# Reading an antibody interface with a bacterial monooxygenase

The target is a bacterial antibiotic biosynthesis monooxygenase.

Target sequence: MQALIVVATIVAKAGAEQQVEHALQKLIAPTRMEAGCIQYVLHRDLDQPGVFVFIETWQSRELHAQHMQSAHLAEYGRSVSGLVESWDVKLLNSLA

Its site spans helix residues (R61, A65, M68, Q69, L73, A74, G77, R78, S79), a strand (W87, D88, V89) and loop residues (K13, S81, G82, L83).

The binder is an antibody Fv, which starts as: VH: EVTLKESGPALVKPTQTLTLTCTFSGFSLDTPGIGIGWIRQPPGKALEWLANIYWNDGKDYNPSLKNRLTISKDTSKNQVVLTMTNMDPVDTATYYCARLEWRSIDVWGQGTMVTVSS VL: DIQMTQSPSSLSASVGDRVTITCLASEDIIYLIAWYQQKPGKAPKLLIYAADKLQSGVPSRFSGSGSGTDYTLTISSLQPEDFATYYCQQLKSFPWTFGGGTKVEIK

Co-folded model of the target and the binder:
């Protein structure tokens, strides 16, 4: 299997939920324009309004690495400084 | 030319509160994405991150010290203030303030040595 | 907390040598690592950010590489001014954490 699956979880600090959601939504269009982006979909946890999940598919780990160093991701990071409690990125191979 | 300078007492007694001021020039803390962080280094030991404050007044604290630290800024004076309560001899270190630009610590102050002793 | 295990803790080298310093993160830090140089009595100086990006004004003999949990700082030809202590730092998760340092000494 050649495609990379990525699950990114972002937890906003209390009171910053809408600001973080808005900033994450701004990532979608420019990310979908990147070389190697196959899927990039933002989700919100059903029970926790400050928990957001991206489910992503990339052509390769290298192209995802370029995304992690992109100008729009850096711009996102600057806009949410101090507003994010935690975040995590899992890089996955599909087993089925 | 970007500079940062730490000021505060060189000697603090155990249980007292330490107040450190970072005075900076050559940039504005109003610039989106910019922040000021505090890092300390005990003599002969590794660096330890303490707290950040950002252009949008966002703040991050080292969880192990969160209840002892308060960070604030006065953008009109180009100053950031760190307050650390209940000082102990193990807190003896050189304290640095530094500029933050999107997950890098790109310019450091010269540091100020704080000794905690009775 | 993400632990940064830096090795070696010290090394001796001659001018002109190729020097390699490694940091092992306790979990994937996805290129969010910086490298610093610190000389005695001085503040740290940023060398490399984002794993492989050279900070402005830093000589090209310094380079960074790695991915996942394994990252490396390389000095391609050691110069007299490079004898210092080097630190890695992860910037993926708070608290931001530093490696224990690598002291590079003249042989």

The prefixes H: and L: mark its heavy and light chains, and unprefixed residues belong to the target. Numbering runs sequentially along each chain and follows no antibody scheme. Every structure and every effect on binding here is a computational judgment, not a measurement. Each step mutates the working design, the best so far, and is compared with it.

## The heavy-chain loops

Step 1. Can H:R103→M be regarded as beneficial for engaging the target?

Prediction: No, it is detrimental and is dropped. Neither arginine nor methionine makes a lasting target contact from this CDR-H3 position, so the contacts do not explain the decline.

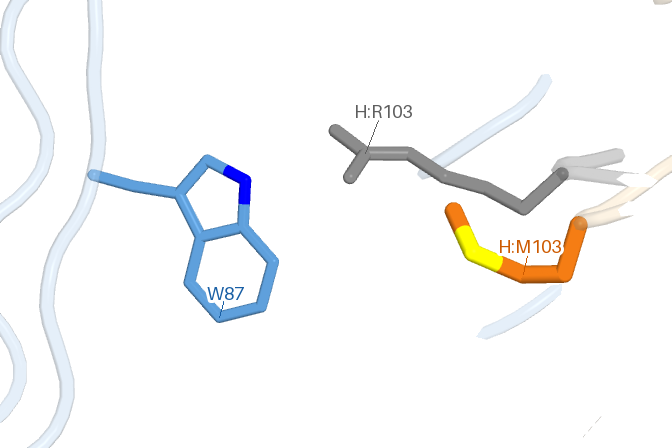
H:R103→M is shown with W87, with the old side chain gray, the new one orange and the target blue. Only one of the repeated predictions is pictured each time, with dashes for its possible hydrogen bonds; some don't hold up in repeat predictions, and the text doesn't count them.

Step 2. Should I prioritize H:W55→F + H:R103→P + L:L32→W when choosing binders to make?

Prediction: No, set it aside; computed binding falls sharply. Beforehand, H:W55 in CDR-H2 grazes R78, S79 and S81, H:R103 has no regular partner, and L:L32 in CDR-L1 rests against W87. The variant cannot be placed reliably on the target, and no single mutation can be blamed.

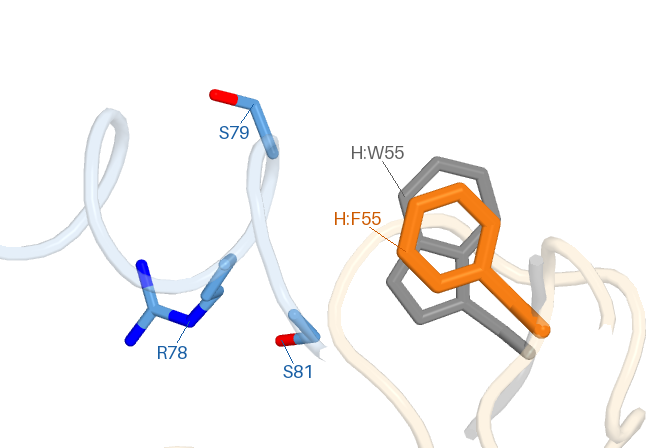
H:W55→F is shown with R78, S79 and S81.

Step 3. True or false: H:N56→S would outperform the working design.

Prediction: False, the two would roughly tie, so asparagine stays. Both residues hydrogen-bond from CDR-H2 to the S81 backbone, suggesting that either small polar side chain serves. H:W55 also settles against S79, without evident benefit.

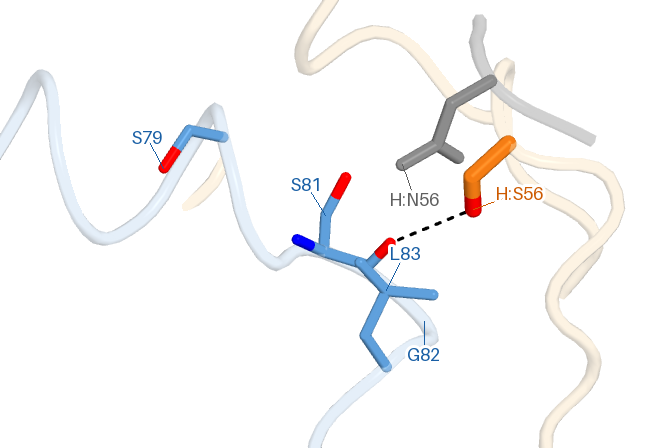
H:N56→S appears with S79, S81, G82 and L83.

Step 4. What is the expected binding outcome of H:G58→P?

Prediction: Probably much diminished binding, so glycine stays. It skims S81 and G82 from CDR-H2, whereas the proline variant has no dependable bound arrangement. Proline's ring restricts the backbone and may prevent the turn this loop needs.

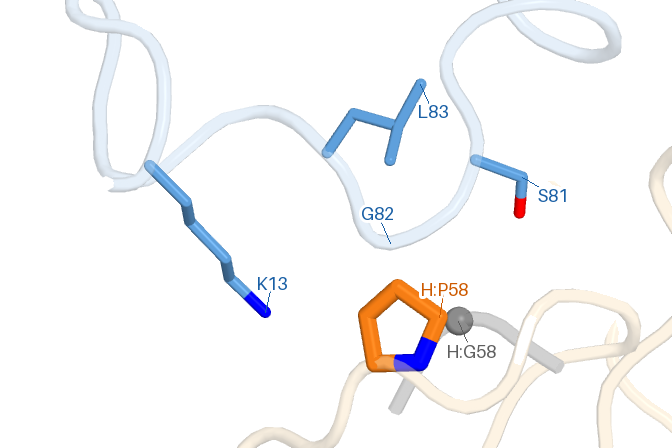
H:G58→P appears with K13, S81, G82 and L83.

## The light chain at Q69 and W87

Step 5. I only have budget for variants predicted to improve binding. Does L:D52→S qualify?

Prediction: It doesn't; modelled binding is about flat, and aspartate stays. Both side chains merely brush Q69 from CDR-L2, so the negative charge seems to matter little.

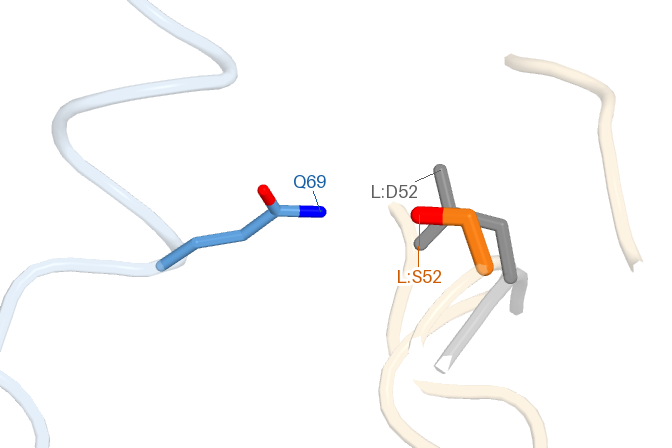
L:D52→S is shown with Q69.

Step 6. Can L:L32→F be considered beneficial for engaging the target?

Prediction: Yes, it is beneficial and joins the working design. Like leucine, phenylalanine lies against W87, and its flat aromatic ring may fit the tryptophan surface better. The gain comes despite the loss of the salt bridge between L:D28 and R61, which suggests that this pairing is dispensable.

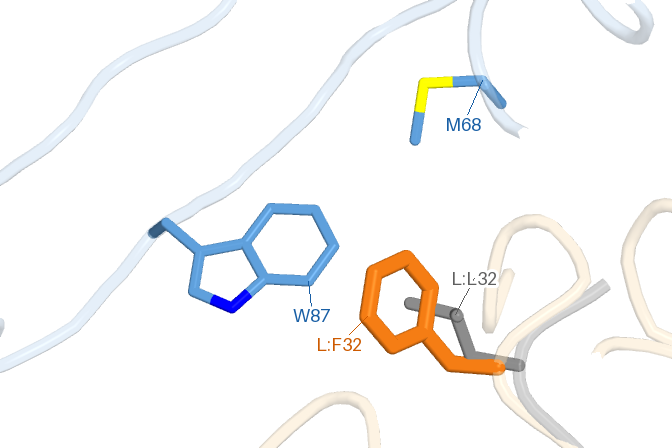
L:L32→F is shown with M68 and W87.

## CDR-H2 and the target's loops

Step 7. Should I give H:D60→Y priority?

Prediction: No, deprioritize it; expected binding drops steeply. The aspartate forms a salt bridge with K13, and with tyrosine no credible complex emerges. A bulky neutral ring cannot supply the opposite charge that lysine probably needs here, and it may crowd the loop.

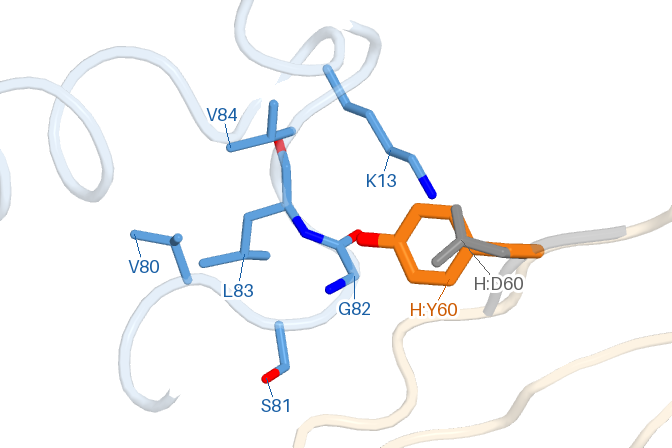
H:D60→Y, laid onto the earlier design's pose, is shown with K13 and V80 through V84.

Step 8. True or false: H:Y54→L would be expected to beat the working design at binding.

Prediction: False, it would underperform badly and is discarded. Tyrosine covers S81 and G82, while the leucine variant's position on the target is uncertain. Such small target residues leave the backbone accessible, and a broad ring plausibly lies on it better than a shorter, branched side chain.

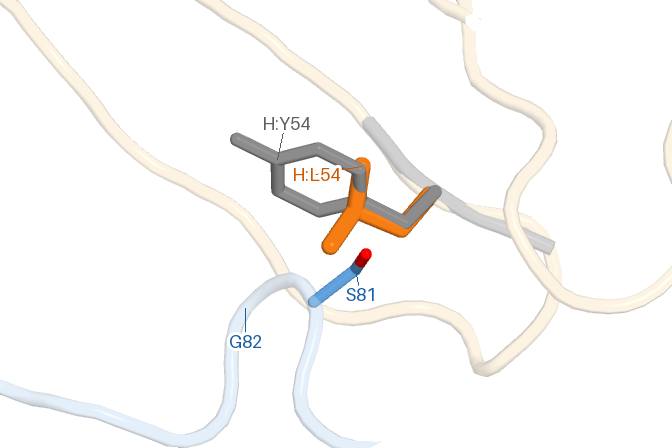
H:Y54→L, overlaid on the earlier design's pose, is shown with S81 and G82.

## The light chain along the strand and helix

Step 9. What binding outcome is expected from L:K92→L?

Prediction: Probably far weaker binding, so lysine stays. This CDR-L3 residue presses against W87 and hydrogen-bonds with it, involving the backbone of each partner. Leucine yields no reliable docking. It retains the backbone groups, so the loss may reflect lysine's reach, flexibility or charged tip.

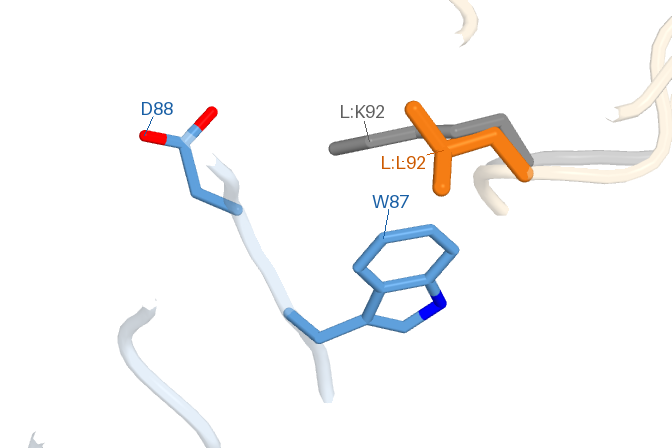
L:K92→L, laid onto the earlier design's pose, appears with W87 and D88.

Step 10. My budget covers only predicted gains in binding. Does L:D52→E qualify?

Prediction: It doesn't; computed binding hardly moves, and the mutation is not kept. Glutamate is one carbon longer and turns a glancing contact with Q69 into a hydrogen bond and close packing. The cost of ordering and desolvating a flexible charged side chain may cancel that gain.

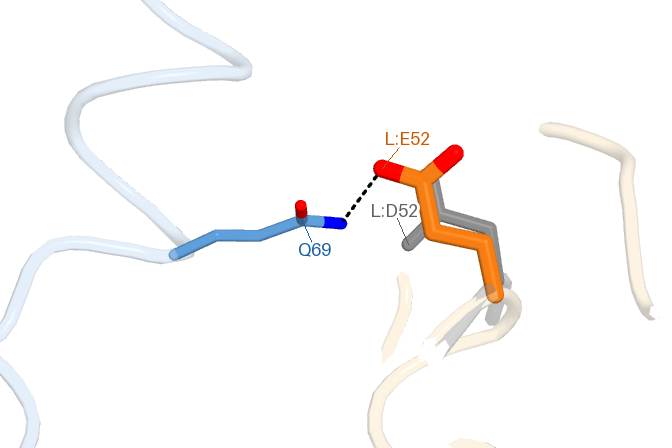
L:D52→E appears with Q69.

Step 11. Can L:I30→L be regarded as helpful for target engagement?

Prediction: Yes, it helps and is carried forward. Isoleucine in CDR-L1 nestles against the hydrophobic patch of M68, W87 and V89. Leucine keeps W87 and V89 but lacks the M68 contact in this model. The contacts alone do not explain the gain, though moving the branch farther from the backbone may ease the fit.

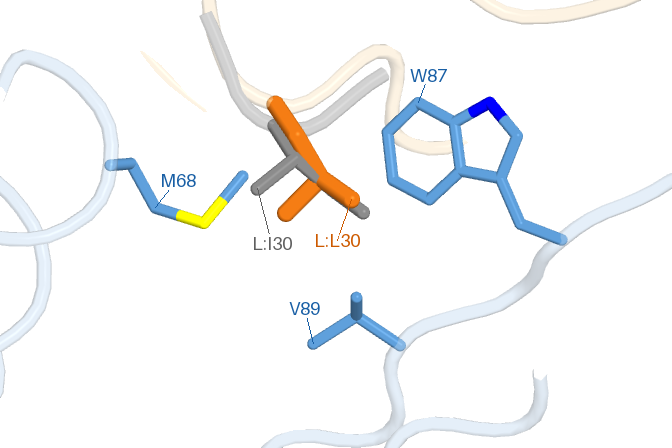
L:I30→L is shown with M68, W87 and V89.

Step 12. Should L:K92→V be high on my list of binders to make?

Prediction: No, leave it off; modelled binding falls a long way. Lysine's hydrogen bonding and packing with W87 give way to a complex that cannot be modelled with confidence. Both valine and leucine fare poorly, suggesting that a shorter, branched hydrophobic residue cannot stand in for lysine.

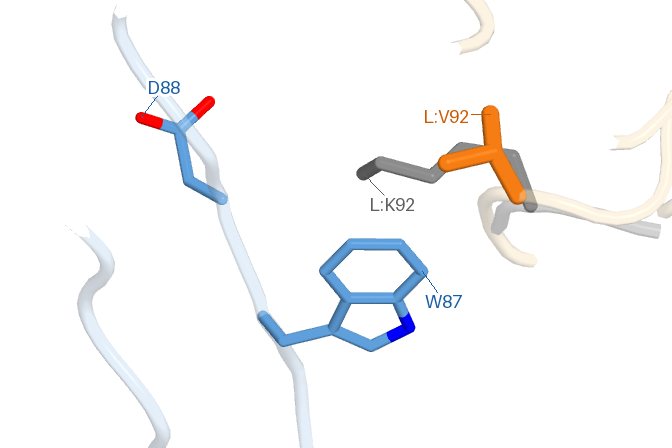
L:K92→V is shown with W87 and D88.

## Both chains around the helical face

Step 13. True or false: H:L100→I + H:R103→P + L:D52→N would outperform the working design.

Prediction: True, it would outperform it, and all three mutations are kept. In CDR-H3, neither H:L100 nor its replacement holds a steady contact. H:R103, which by now hydrogen-bonds to the M68 backbone, becomes a proline that only grazes A74 and R78. L:N52 hydrogen-bonds to Q69, which aspartate only brushes.

Elsewhere, H:W102 gains a backbone hydrogen bond to R78 and L:Y31 settles onto M68 and Q69, while L:K53 loses a hydrogen bond to Q69. Proline may hold CDR-H3 in a useful shape, but no variant isolates any of these mutations, so the credit belongs to the set.

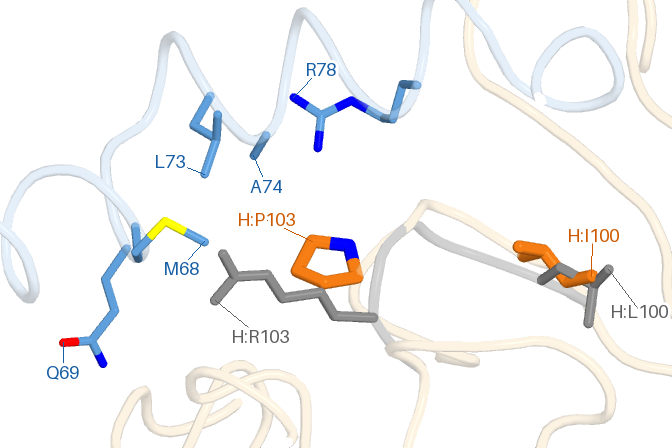
H:R103→P and H:L100→I appear with M68, Q69, L73, A74 and R78.

Step 14. What is the expected binding outcome of H:G33→D + H:G58→A + L:L30→I?

Prediction: Probably little changed binding, so the working design stands. Aspartate in CDR-H1 leans on R78 and alanine in CDR-H2 on G82, both of which the glycines only skim. Isoleucine meets M68, W87 and V89, as L:L30 now does too. The closer contacts bring no net benefit, although they could be offsetting a cost of reversing step 11.

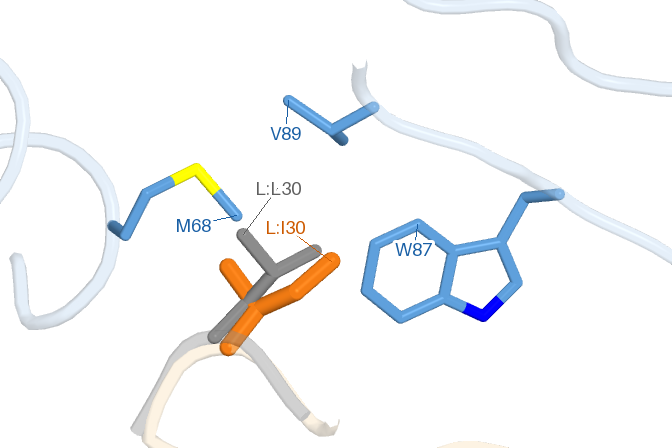
L:L30→I appears with M68, W87 and V89.

Step 15. I can only afford variants expected to bind better. Does L:L30→T qualify?

Prediction: It doesn't; predicted binding goes down sharply, and leucine stays. Leucine sits snugly against M68, W87 and V89, which threonine scarcely reaches. The smaller, more polar side chain probably leaves this hydrophobic patch poorly covered.

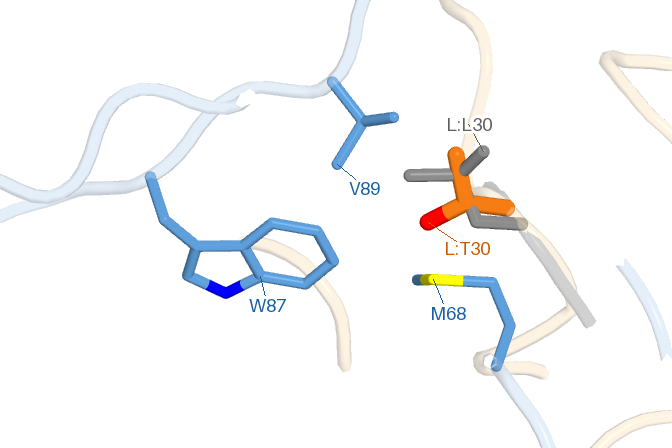
L:L30→T is shown with M68, W87 and V89.

## The whole interface

The best design is that of step 13, carrying L:L32→F + L:I30→L + H:L100→I + H:R103→P + L:D52→N. It is predicted to bind far better than the starting design, and its interface is modelled with confidence.

Final sequence: VH: EVTLKESGPALVKPTQTLTLTCTFSGFSLDTPGIGIGWIRQPPGKALEWLANIYWNDGKDYNPSLKNRLTISKDTSKNQVVLTMTNMDPVDTATYYCARIEWPSIDVWGQGTMVTVSS VL: DIQMTQSPSSLSASVGDRVTITCLASEDILYFIAWYQQKPGKAPKLLIYAANKLQSGVPSRFSGSGSGTDYTLTISSLQPEDFATYYCQQLKSFPWTFGGGTKVEIK

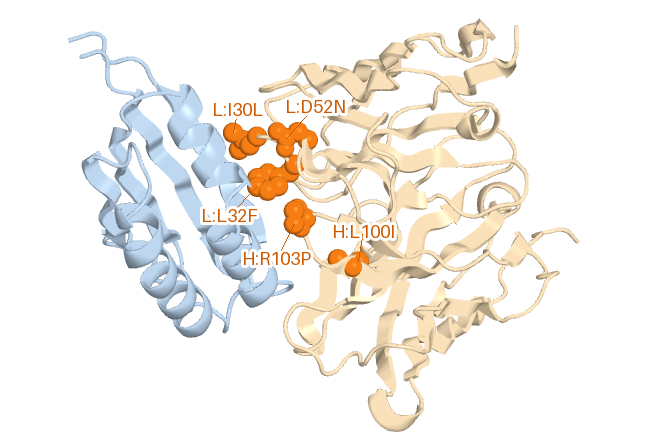
The final complex shows the target in pale blue and the binder in pale orange, with side chains that differ from the start as orange spheres.

On the light chain, the predictions favor hydrophobic cover for M68, W87 and V89, with leucine at L:30 and phenylalanine at L:32. They also favor keeping lysine at L:92 against W87. Around Q69, the best design uses the ring of L:Y31 and hydrogen bonds from L:A50, L:N52 and L:K53, the last to the target's backbone. Position L:52 tolerates several polar residues, and asparagine is supported only in combination with H:I100 and H:P103.

On the heavy chain, the predictions favor tyrosine at H:54 over S81 and G82, a small polar residue at H:56, and aspartate at H:60 opposite K13. H:W55 and H:W102 add aromatic contacts along the stretch from A74 to S81.

The predictions argue against threonine at L:30, leucine or valine at L:92, leucine at H:54, proline at H:58, tyrosine at H:60 and methionine at H:103.